# Designing a minibinder for the bacterial hydrolase TatD

The target is the hydrolase TatD from bacteria, shown here as the stretch used for design: MVFDTQLKLAREFSLPVIIHSRGAWQDCFQMTKDAGIEKAVFHWYSGPIEILDKIIENGYLVSCTPALEYSRELRSVIEKTPLERILVETDSPVRYKSQHPYNAEPKHVLKTLFCLAKLKNISIINAEEITTSNAKRFFNIKKSSS

The binder is a 66-residue minibinder, and its starting sequence is the first reference, meaning the best design so far: RPYYFLEVRANGDDALVSLDVDDDTVLIVVKKGDDIYVYLYDYDSGSLTELDPDDFDIAAILALIQ

Co-folded model of the target and the binder:
């Protein structure tokens, strides 16, 4: 299976991975863990809580998108996920149309942060600071100017 | 129907790109810093073969994801 081969190559080169899964959550998690992936985020995870618990236990992340405003499944997942394990991502329908840049519009990101802050009972500033810190660690963003 | 796929994003220097060559094979290009690795995956056998990057227009391939 090409997915398993991609995971093995990502592990060999120590690349962080973004996992997109719809329906095959247990198999997808198990393959990711078995490949020895160190940094994984499960994009828009809306699967069983049992698998979410395993994702968290293995140091993996989940993401929320603007769907947090309307998806009860996503809200339930995010409520049960520690804030330090959450990334804020866009839900871009154009990822298969690579001609459009991946851009989260500022208002959609802010709305997602607002929903996250309400769910976690924290300020929107704290939600932004923590999720930004999570993303910097996950993507290994070291370069500031200088 | 269930599906899953992998996306790799890093600080902009690293990438993993997969291109369907035909129904039976996938070209996988890995960029790790300045280093380039090219593989051919065969769906029928499940085998992965490393190829010489010099045989490919790497810049053109990487431009497909930009």

Every structure and every binding effect described here is computed, not measured in a laboratory.

## The binder's first strand and a partner on the fourth

Is binding lost with F5Y, a mutation in the middle of the binder's first strand?

No, predicted binding is preserved, at about the level of the reference. Phe5 pairs backbone to backbone with the target's His20 and rests against it. Tyr5 keeps both contacts, and its hydroxyl allows an extra hydrogen bond to His20. That bond brings no predicted gain, perhaps because the backbone pairing already holds this spot. The reference keeps Phe5.

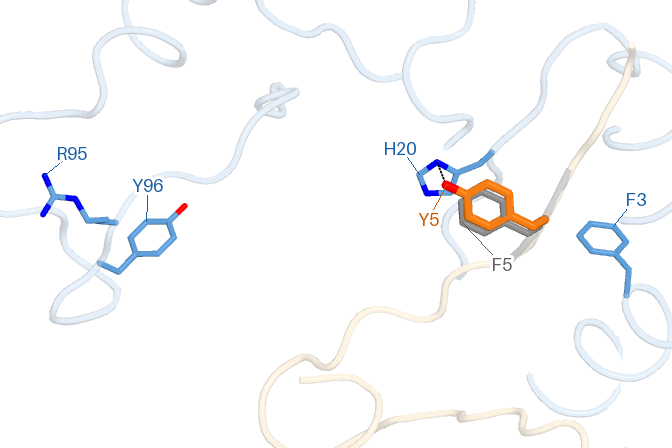
F5Y with the target's Phe3, His20, Arg95 and Tyr96; the old side chain is gray, the new one orange and the target's residues blue. In every panel, a dashed line is a polar contact in that particular model; only those that persist from model to model count as bonds in the text.

Should E7D, two residues further along the same strand, be considered a gain-of-binding variant?

No, predicted binding is neutral. Glu7 pairs through its backbone with the target's Ile18, packs against it and hydrogen-bonds to His20. The shorter Asp7 loses all of that and only grazes Ile18 and Val94 of the target. Elsewhere, the binder's Val8 gains contact with the target's Val17, and Asn11 with Phe139. Those gains may offset the loss, though the contacts alone don't settle it. Glu7 stays in the reference.

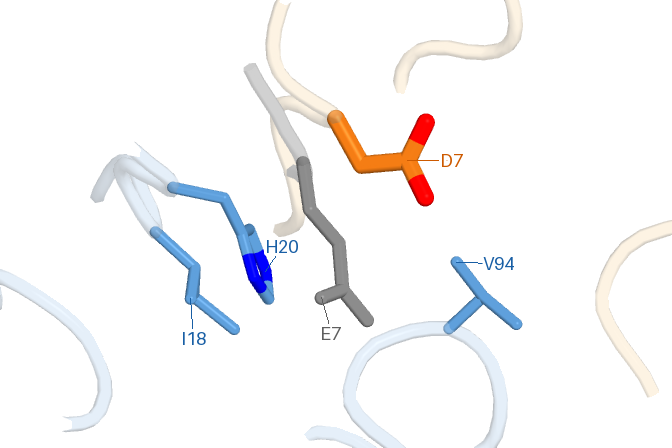
E7D with the target's Ile18, His20 and Val94.

Is the pair F5Y and Y41N, the second on the binder's fourth strand, expected to increase the affinity of the binder for the target?

No; a decrease is expected. In the reference, the side chain of Tyr41 hydrogen-bonds to the backbone of the target's Met1 and packs on Met1, Val2 and Thr5. Asn41 is smaller and has no ring to cover those residues. The model gives no trustworthy placement for either new side chain, so the new contacts can't be read. F5Y alone is predicted to be neutral, which points to Y41N or to the combination as the source of the loss. Neither mutation is kept.

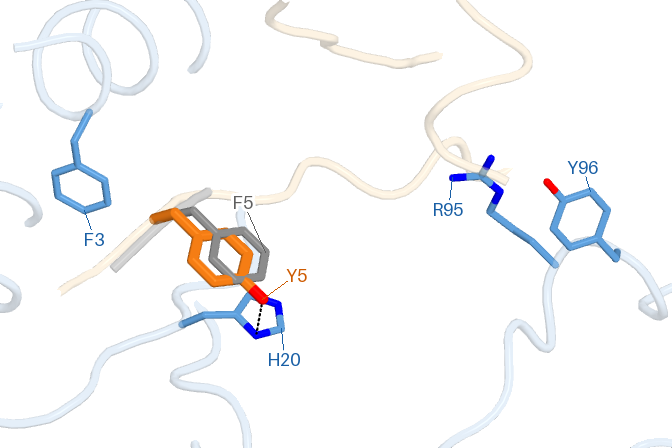
F5Y, from the design that also carries Y41N, with the target's Phe3, His20, Arg95 and Tyr96.

## The second strand and the loop before it

Claim: the L16H variant, changed on the binder's second strand, is a better binder than the reference. Agree or disagree?

Disagree; it is predicted to bind far worse. Leu16 makes only light contact with the target's Gln6, Leu9, Ala10 and Leu15, a mostly greasy patch. Histidine is more polar, which probably suits those surroundings poorly. Still, the loss is larger than such light contacts would suggest, and the new side chain has no dependable modelled position to explain it. Leu16 remains.

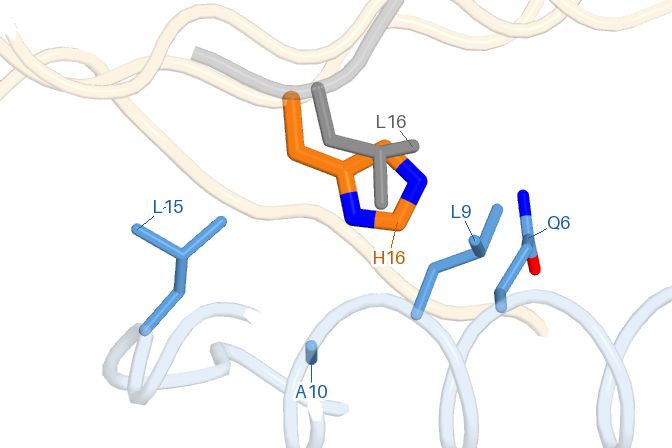
L16H with the target's Gln6, Leu9, Ala10 and Leu15.

Is binding lost with N11L, in the loop between the binder's first two strands?

No, it is preserved, according to the prediction. Asn11 lies just within reach of the target's Phe139, and Leu11 packs on that ring more fully. A greasy side chain against an aromatic one is a sensible match, yet it earns nothing here; the extra contact may simply be too small to matter. Asn11 stays.

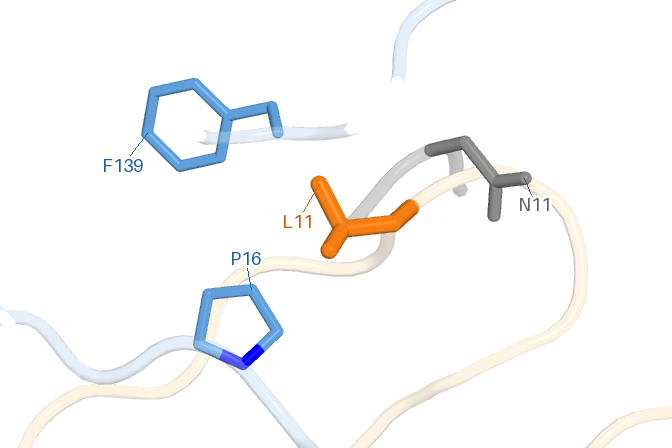
N11L with the target's Pro16 and Phe139.

Should the pair L6A and L16M, on the binder's first and second strands, be considered a gain-of-binding variant?

Yes, it is predicted to gain binding, and plainly so. Leu6 packs on the target's Phe3, Gln6, Leu7 and Val17. Ala6 keeps only Phe3, but its backbone now hydrogen-bonds to Gln6. Met16 packs on Gln6, where Leu16 made only light contact, and the binder's Val8 picks up the target's Val17. A smaller residue at 6 may let the strand settle closer, while the flexible methionine reaches out from its neighbor. The two mutations arrive together, so the credit can't be divided. Both carry forward into the new reference.

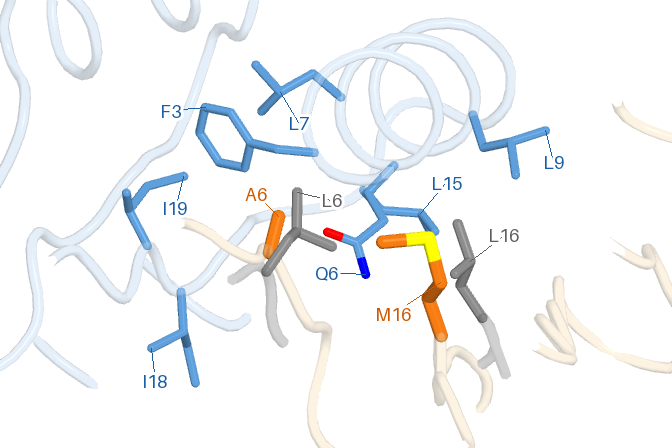
L6A and L16M with the target's Phe3, Gln6, Leu7, Leu9, Leu15, Ile18 and Ile19.

## The C-terminus and the third strand

Is Q66F, at the binder's last residue, expected to increase the affinity of the binder for the target?

No; a decrease is expected. Neither Gln66 nor Phe66 holds a lasting contact with the target, so the interface offers no explanation. Adding a large aromatic residue at a loose end is not predicted to create a new anchor. Gln66 is kept.

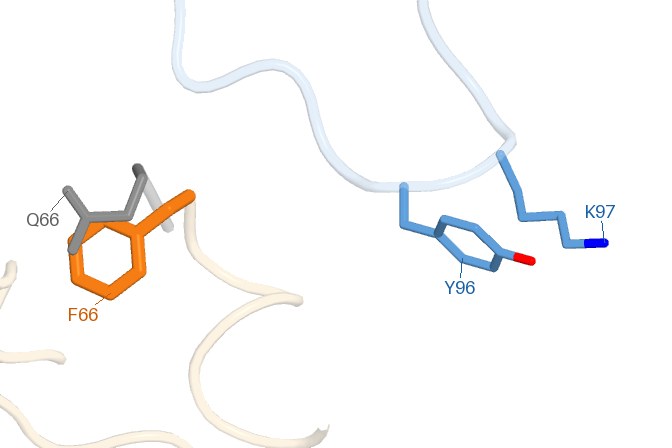
Q66F with the target's Tyr96 and Lys97.

Claim: the I28L variant, changed on the binder's third strand, is a better binder than the reference. Agree or disagree?

Disagree; it is predicted to bind worse. Ile28 packs on the target's Leu9. Leu28 keeps that contact and adds Val2, but two neighbors lose theirs: the binder's Val8 leaves the target's Val17, and Leu48 leaves Leu9. The two side chains are equally greasy and equal in size, so their different branching is the likely cause. Ile28 stays.

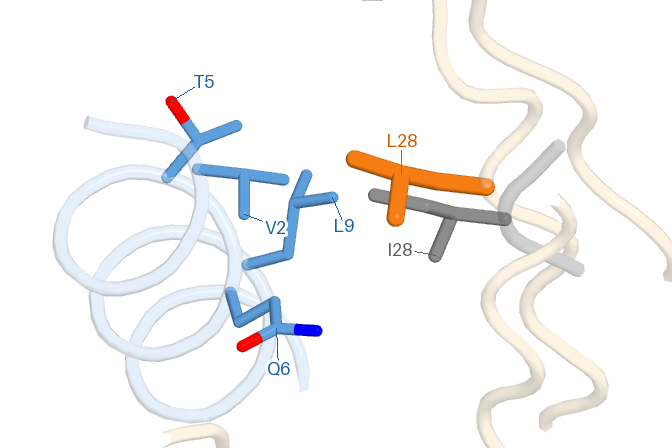
I28L with the target's Val2, Thr5, Gln6 and Leu9.

Is binding lost with I28S, at the same position?

Yes, predicted binding declines, and by a large margin. Serine is small and polar, so it can't replace the greasy surface that Ile28 offers the target's Leu9. The modelled complex is too uncertain to show where Ser28 goes. Ile28 again remains.

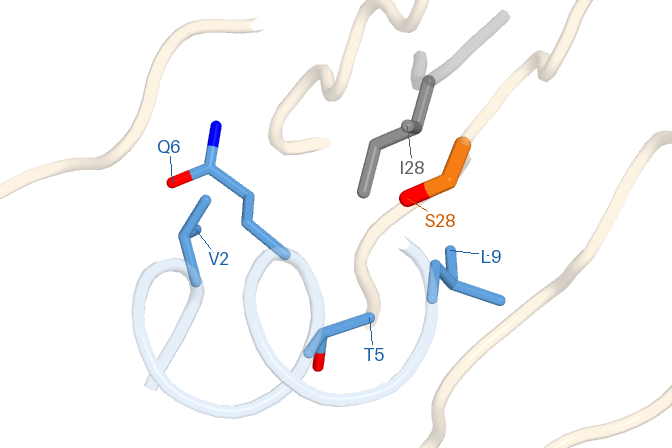
I28S with the target's Val2, Thr5, Gln6 and Leu9.

## The first strand again

Should A6S, at a position already changed in the reference, be considered a gain-of-binding variant?

No, it is predicted to lose binding. The whole binder shifts on the target. Ser6 takes over contacts that belong to Glu7 in the reference: backbone pairing with the target's Ile18, and a hydrogen bond and packing with His20. The binder's Phe5 swaps His20 for Phe3, Tyr39 gains Phe13, and Tyr4 loses Met1 and Met31. The added hydroxyl probably fits less well than a plain methyl beside the target's Phe3. Ala6 is kept.

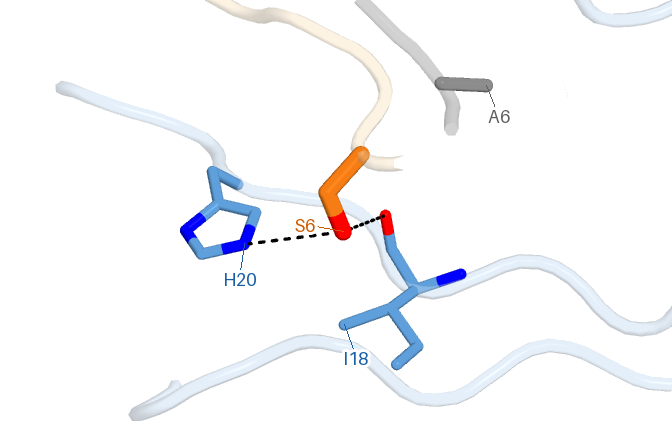
A6S with the target's Ile18 and His20, the old binder laid onto the new pose.

Is E7R, next along the strand, expected to increase the affinity of the binder for the target?

No; a decrease is expected. On paper, little changes: Arg7 still pairs through its backbone with the target's Ile18, packs on Ile18 and His20, and hydrogen-bonds to His20. What does change is the charge, from negative to positive, and that is the likeliest reason for the loss, since histidine can itself carry a positive charge. E7D, which keeps the negative charge, is predicted to be neutral. Glu7 stays.

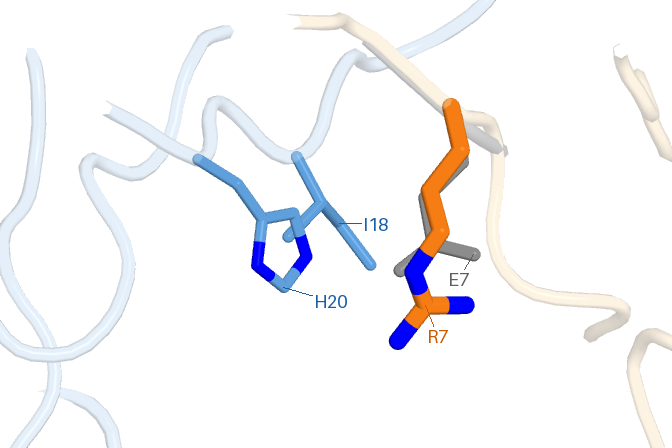
E7R with the target's Ile18 and His20.

## Across the second, third and fourth strands

Claim: the variant with M16L and K32L, on the binder's second and third strands, is a better binder than the reference. Agree or disagree?

Disagree; it is predicted to bind far worse. Met16 packs on the target's Gln6. Lys32 packs on the target's Phe13 and hydrogen-bonds to its backbone through the side chain, something leucine cannot do. Losing that bond may be costly, but the mutations come as a pair and neither is isolated. The model doesn't place the new side chains reliably either. Met16 and Lys32 both stay.

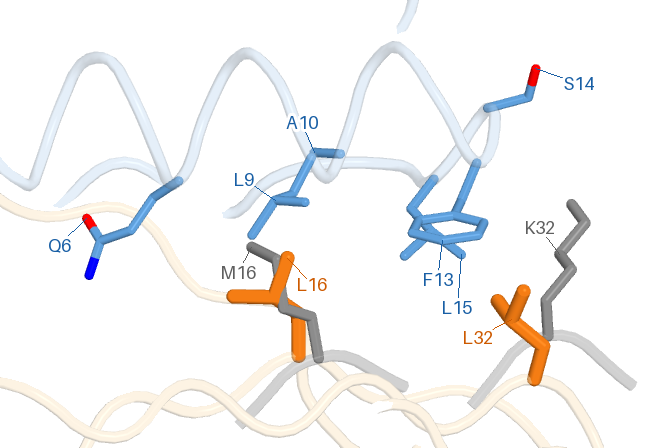
M16L and K32L with the target's Gln6, Leu9, Ala10, Phe13, Ser14 and Leu15.

Is binding lost with Y39F, on the binder's fourth strand?

Yes, predicted binding declines. Tyr39 packs on the target's Leu9; Phe39 does the same and reaches Phe13 as well. The only chemical difference is the missing hydroxyl, and Tyr39 shows no hydrogen bond to the target that could be lost. The contacts therefore leave this result unexplained. Tyr39 is retained.

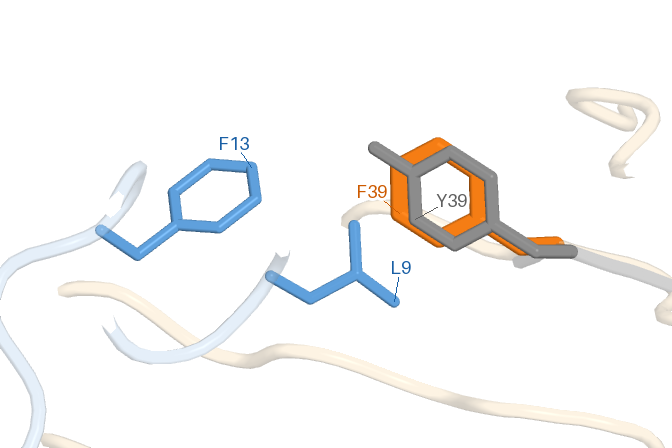
Y39F with the target's Leu9 and Phe13.

Should Y37L, two residues earlier on that strand, be considered a gain-of-binding variant?

No, it is predicted to lose binding. Tyr37 packs on the target's Phe13, and so does Leu37. The contact partner is unchanged, but its quality may not be: leucine has no aromatic ring to set against the phenylalanine. Tyr37 remains.

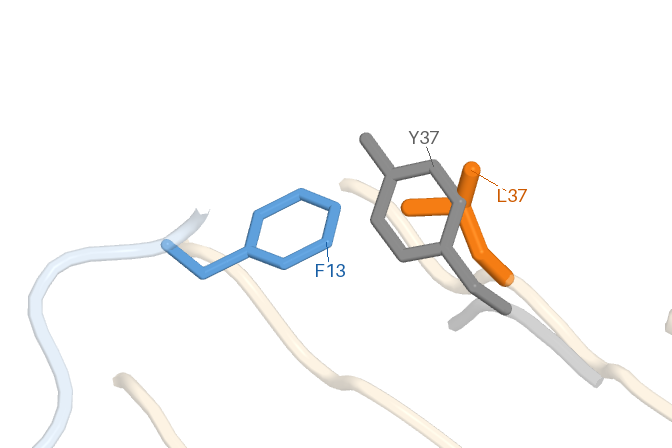
Y37L with the target's Phe13.

## Paired changes on the first, third and fifth strands

Is the pair A6Y and I28V, on the binder's first and third strands, expected to increase the affinity of the binder for the target?

No; a large decrease is expected. Ala6 packs on the target's Phe3, and its backbone hydrogen-bonds to Gln6. Tyrosine is far bulkier and may not fit where the strand runs so close. Val28 is slightly smaller than the isoleucine that packs on the target's Leu9. With no reliable model of the new contacts, the loss can't be assigned to one mutation. Neither is adopted.

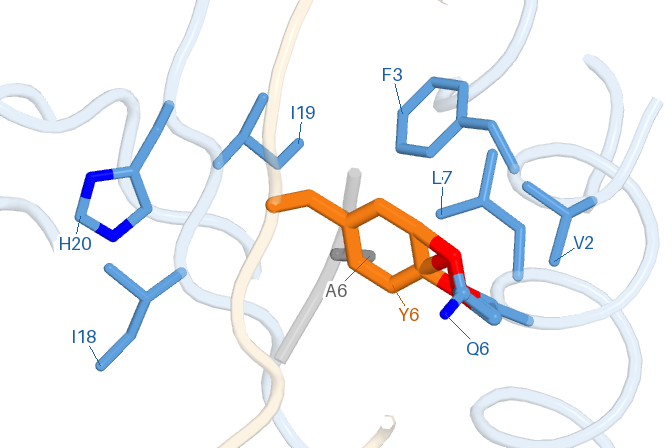
A6Y, from the design that also carries I28V, with the target's Val2, Phe3, Gln6, Leu7, Ile18, Ile19 and His20.

Claim: the variant with I28V and L48K, the latter on the binder's fifth strand, is a better binder than the reference. Agree or disagree?

Disagree; it is predicted to bind far worse. Leu48 packs on the target's Thr5 and Leu9, next to where Ile28 also meets Leu9. Lysine brings a positive charge to this largely greasy spot, a likely penalty. Yet I28V is present too, and has not been tried alone, so its share is unknown. The modelled interface is again too unsure to help. Ile28 and Leu48 are kept.

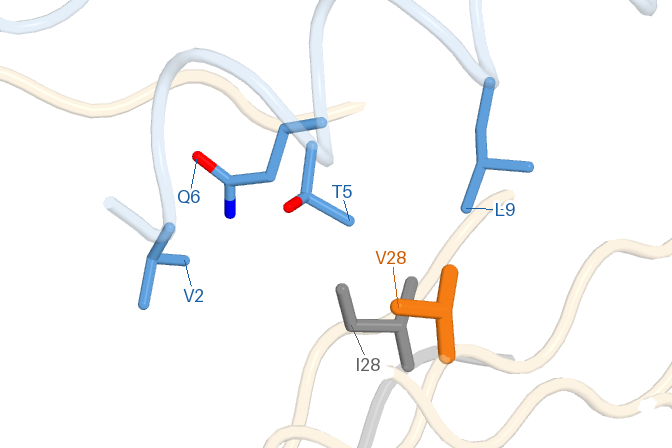
I28V, from the design that also carries L48K, with the target's Val2, Thr5, Gln6 and Leu9.

## The first and third strands, side by side

Is binding lost with V8A, on the binder's first strand?

No, it is gained, and the predicted improvement is large. Val8 packs on the target's Leu15 and Val17, while Ala8 keeps only Leu15. The benefit appears further along: the binder's Arg9 now packs on the target's Phe139, and Asn11 pairs backbone to backbone with Phe139 and hydrogen-bonds to Asn140. In exchange, the binder's Asp14 leaves Leu15, and Lys32 no longer packs on Phe13. Trimming the side chain probably lets this end of the strand sit closer to the target. V8A joins L6A and L16M in the new reference.

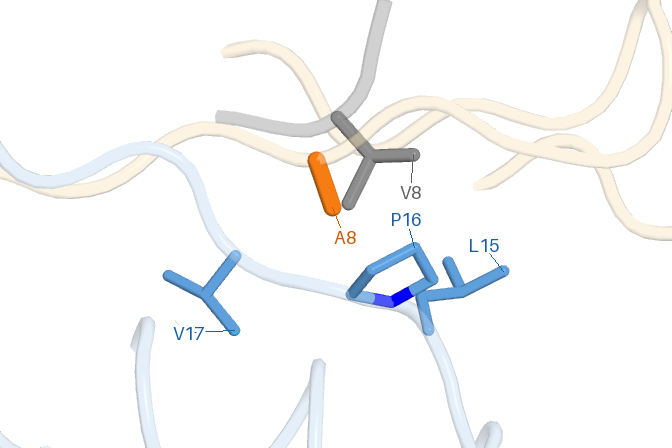
V8A with the target's Leu15, Pro16 and Val17.

Should V30A, on the binder's third strand, be considered a gain-of-binding variant?

No, it is predicted to lose binding. Val30 and Ala30 both pack on the target's Phe13, but alanine has less greasy surface to offer, which probably weakens the contact. Val30 stays.

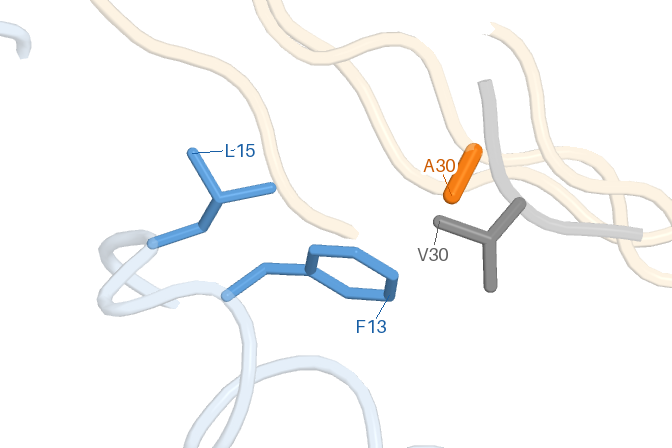
V30A with the target's Phe13 and Leu15.

Is A6V expected to increase the affinity of the binder for the target?

No; a decrease is expected. Val6 touches much more of the target than Ala6 does: Phe3 as before, plus Gln6, Leu7, Val17 and Ile19, with the backbone hydrogen bond to Gln6 intact. More contact doesn't bring a better prediction here, perhaps because the extra bulk crowds the strand. Ala6 is kept.

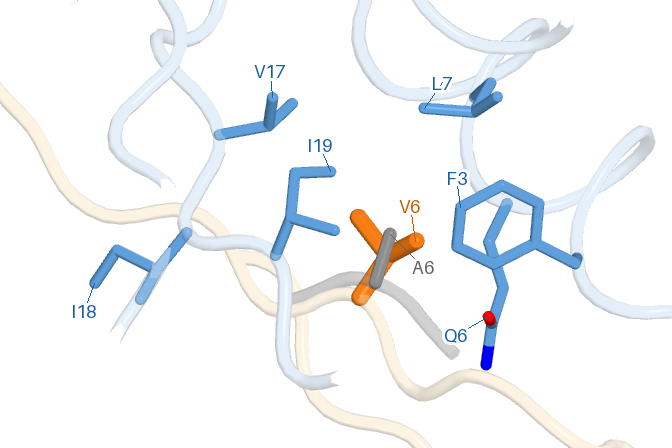
A6V with the target's Phe3, Gln6, Leu7, Val17, Ile18 and Ile19.

## The resulting design

The best design overall is the starting sequence with L6A, L16M and V8A, and it is predicted to bind far better than the start: RPYYFAEARANGDDAMVSLDVDDDTVLIVVKKGDDIYVYLYDYDSGSLTELDPDDFDIAAILALIQ

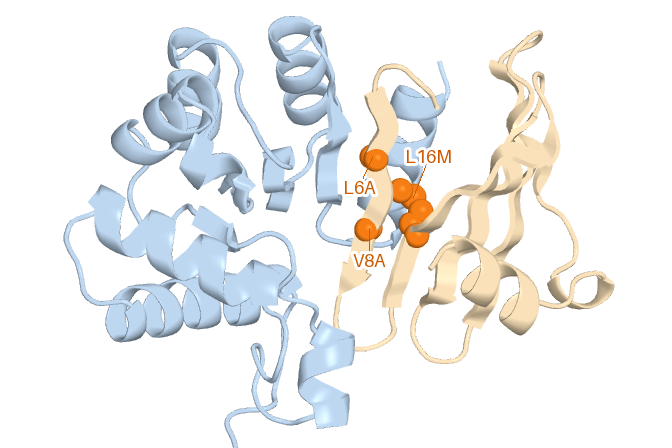
The whole final complex, with the target in pale blue, the binder in pale orange and the side chains that differ from the start as orange spheres.

## What this target wants from a binder

The predictions favor a first strand that lies close to the target. In the final model, the backbones of the binder's Tyr3, Phe5, Glu7 and Asn11 pair with the target's Arg22, His20, Ile18 and Phe139. Small side chains suit positions 6 and 8. At 6, serine and valine are each predicted to be worse than alanine, and tyrosine fails in a pair. At 8, alanine is much better than valine. Position 7 appears to want a negative charge: aspartate is tolerated, arginine is not.

Around the target's Val2, Leu9 and Phe13, the binder needs well-shaped greasy and aromatic residues. Ile28 is best left alone, since leucine is predicted to weaken binding and serine to damage it badly. Val30 is preferred to alanine, Tyr37 to leucine and Tyr39 to phenylalanine, though the last preference has no visible cause.

Some lessons stay tentative because mutations came together. Methionine at 16 belongs to a successful pair, and histidine there does great harm. Tyr41, Lys32 and Leu48 all make sensible contacts, and each pair that replaces one of them is predicted to do worse.

What to avoid, then, is bulk at position 6, polar or charged groups in the greasy patches, and judging a mutation by its number of contacts. V8A gives up a contact of its own and is predicted to gain; A6V adds several and is predicted to lose.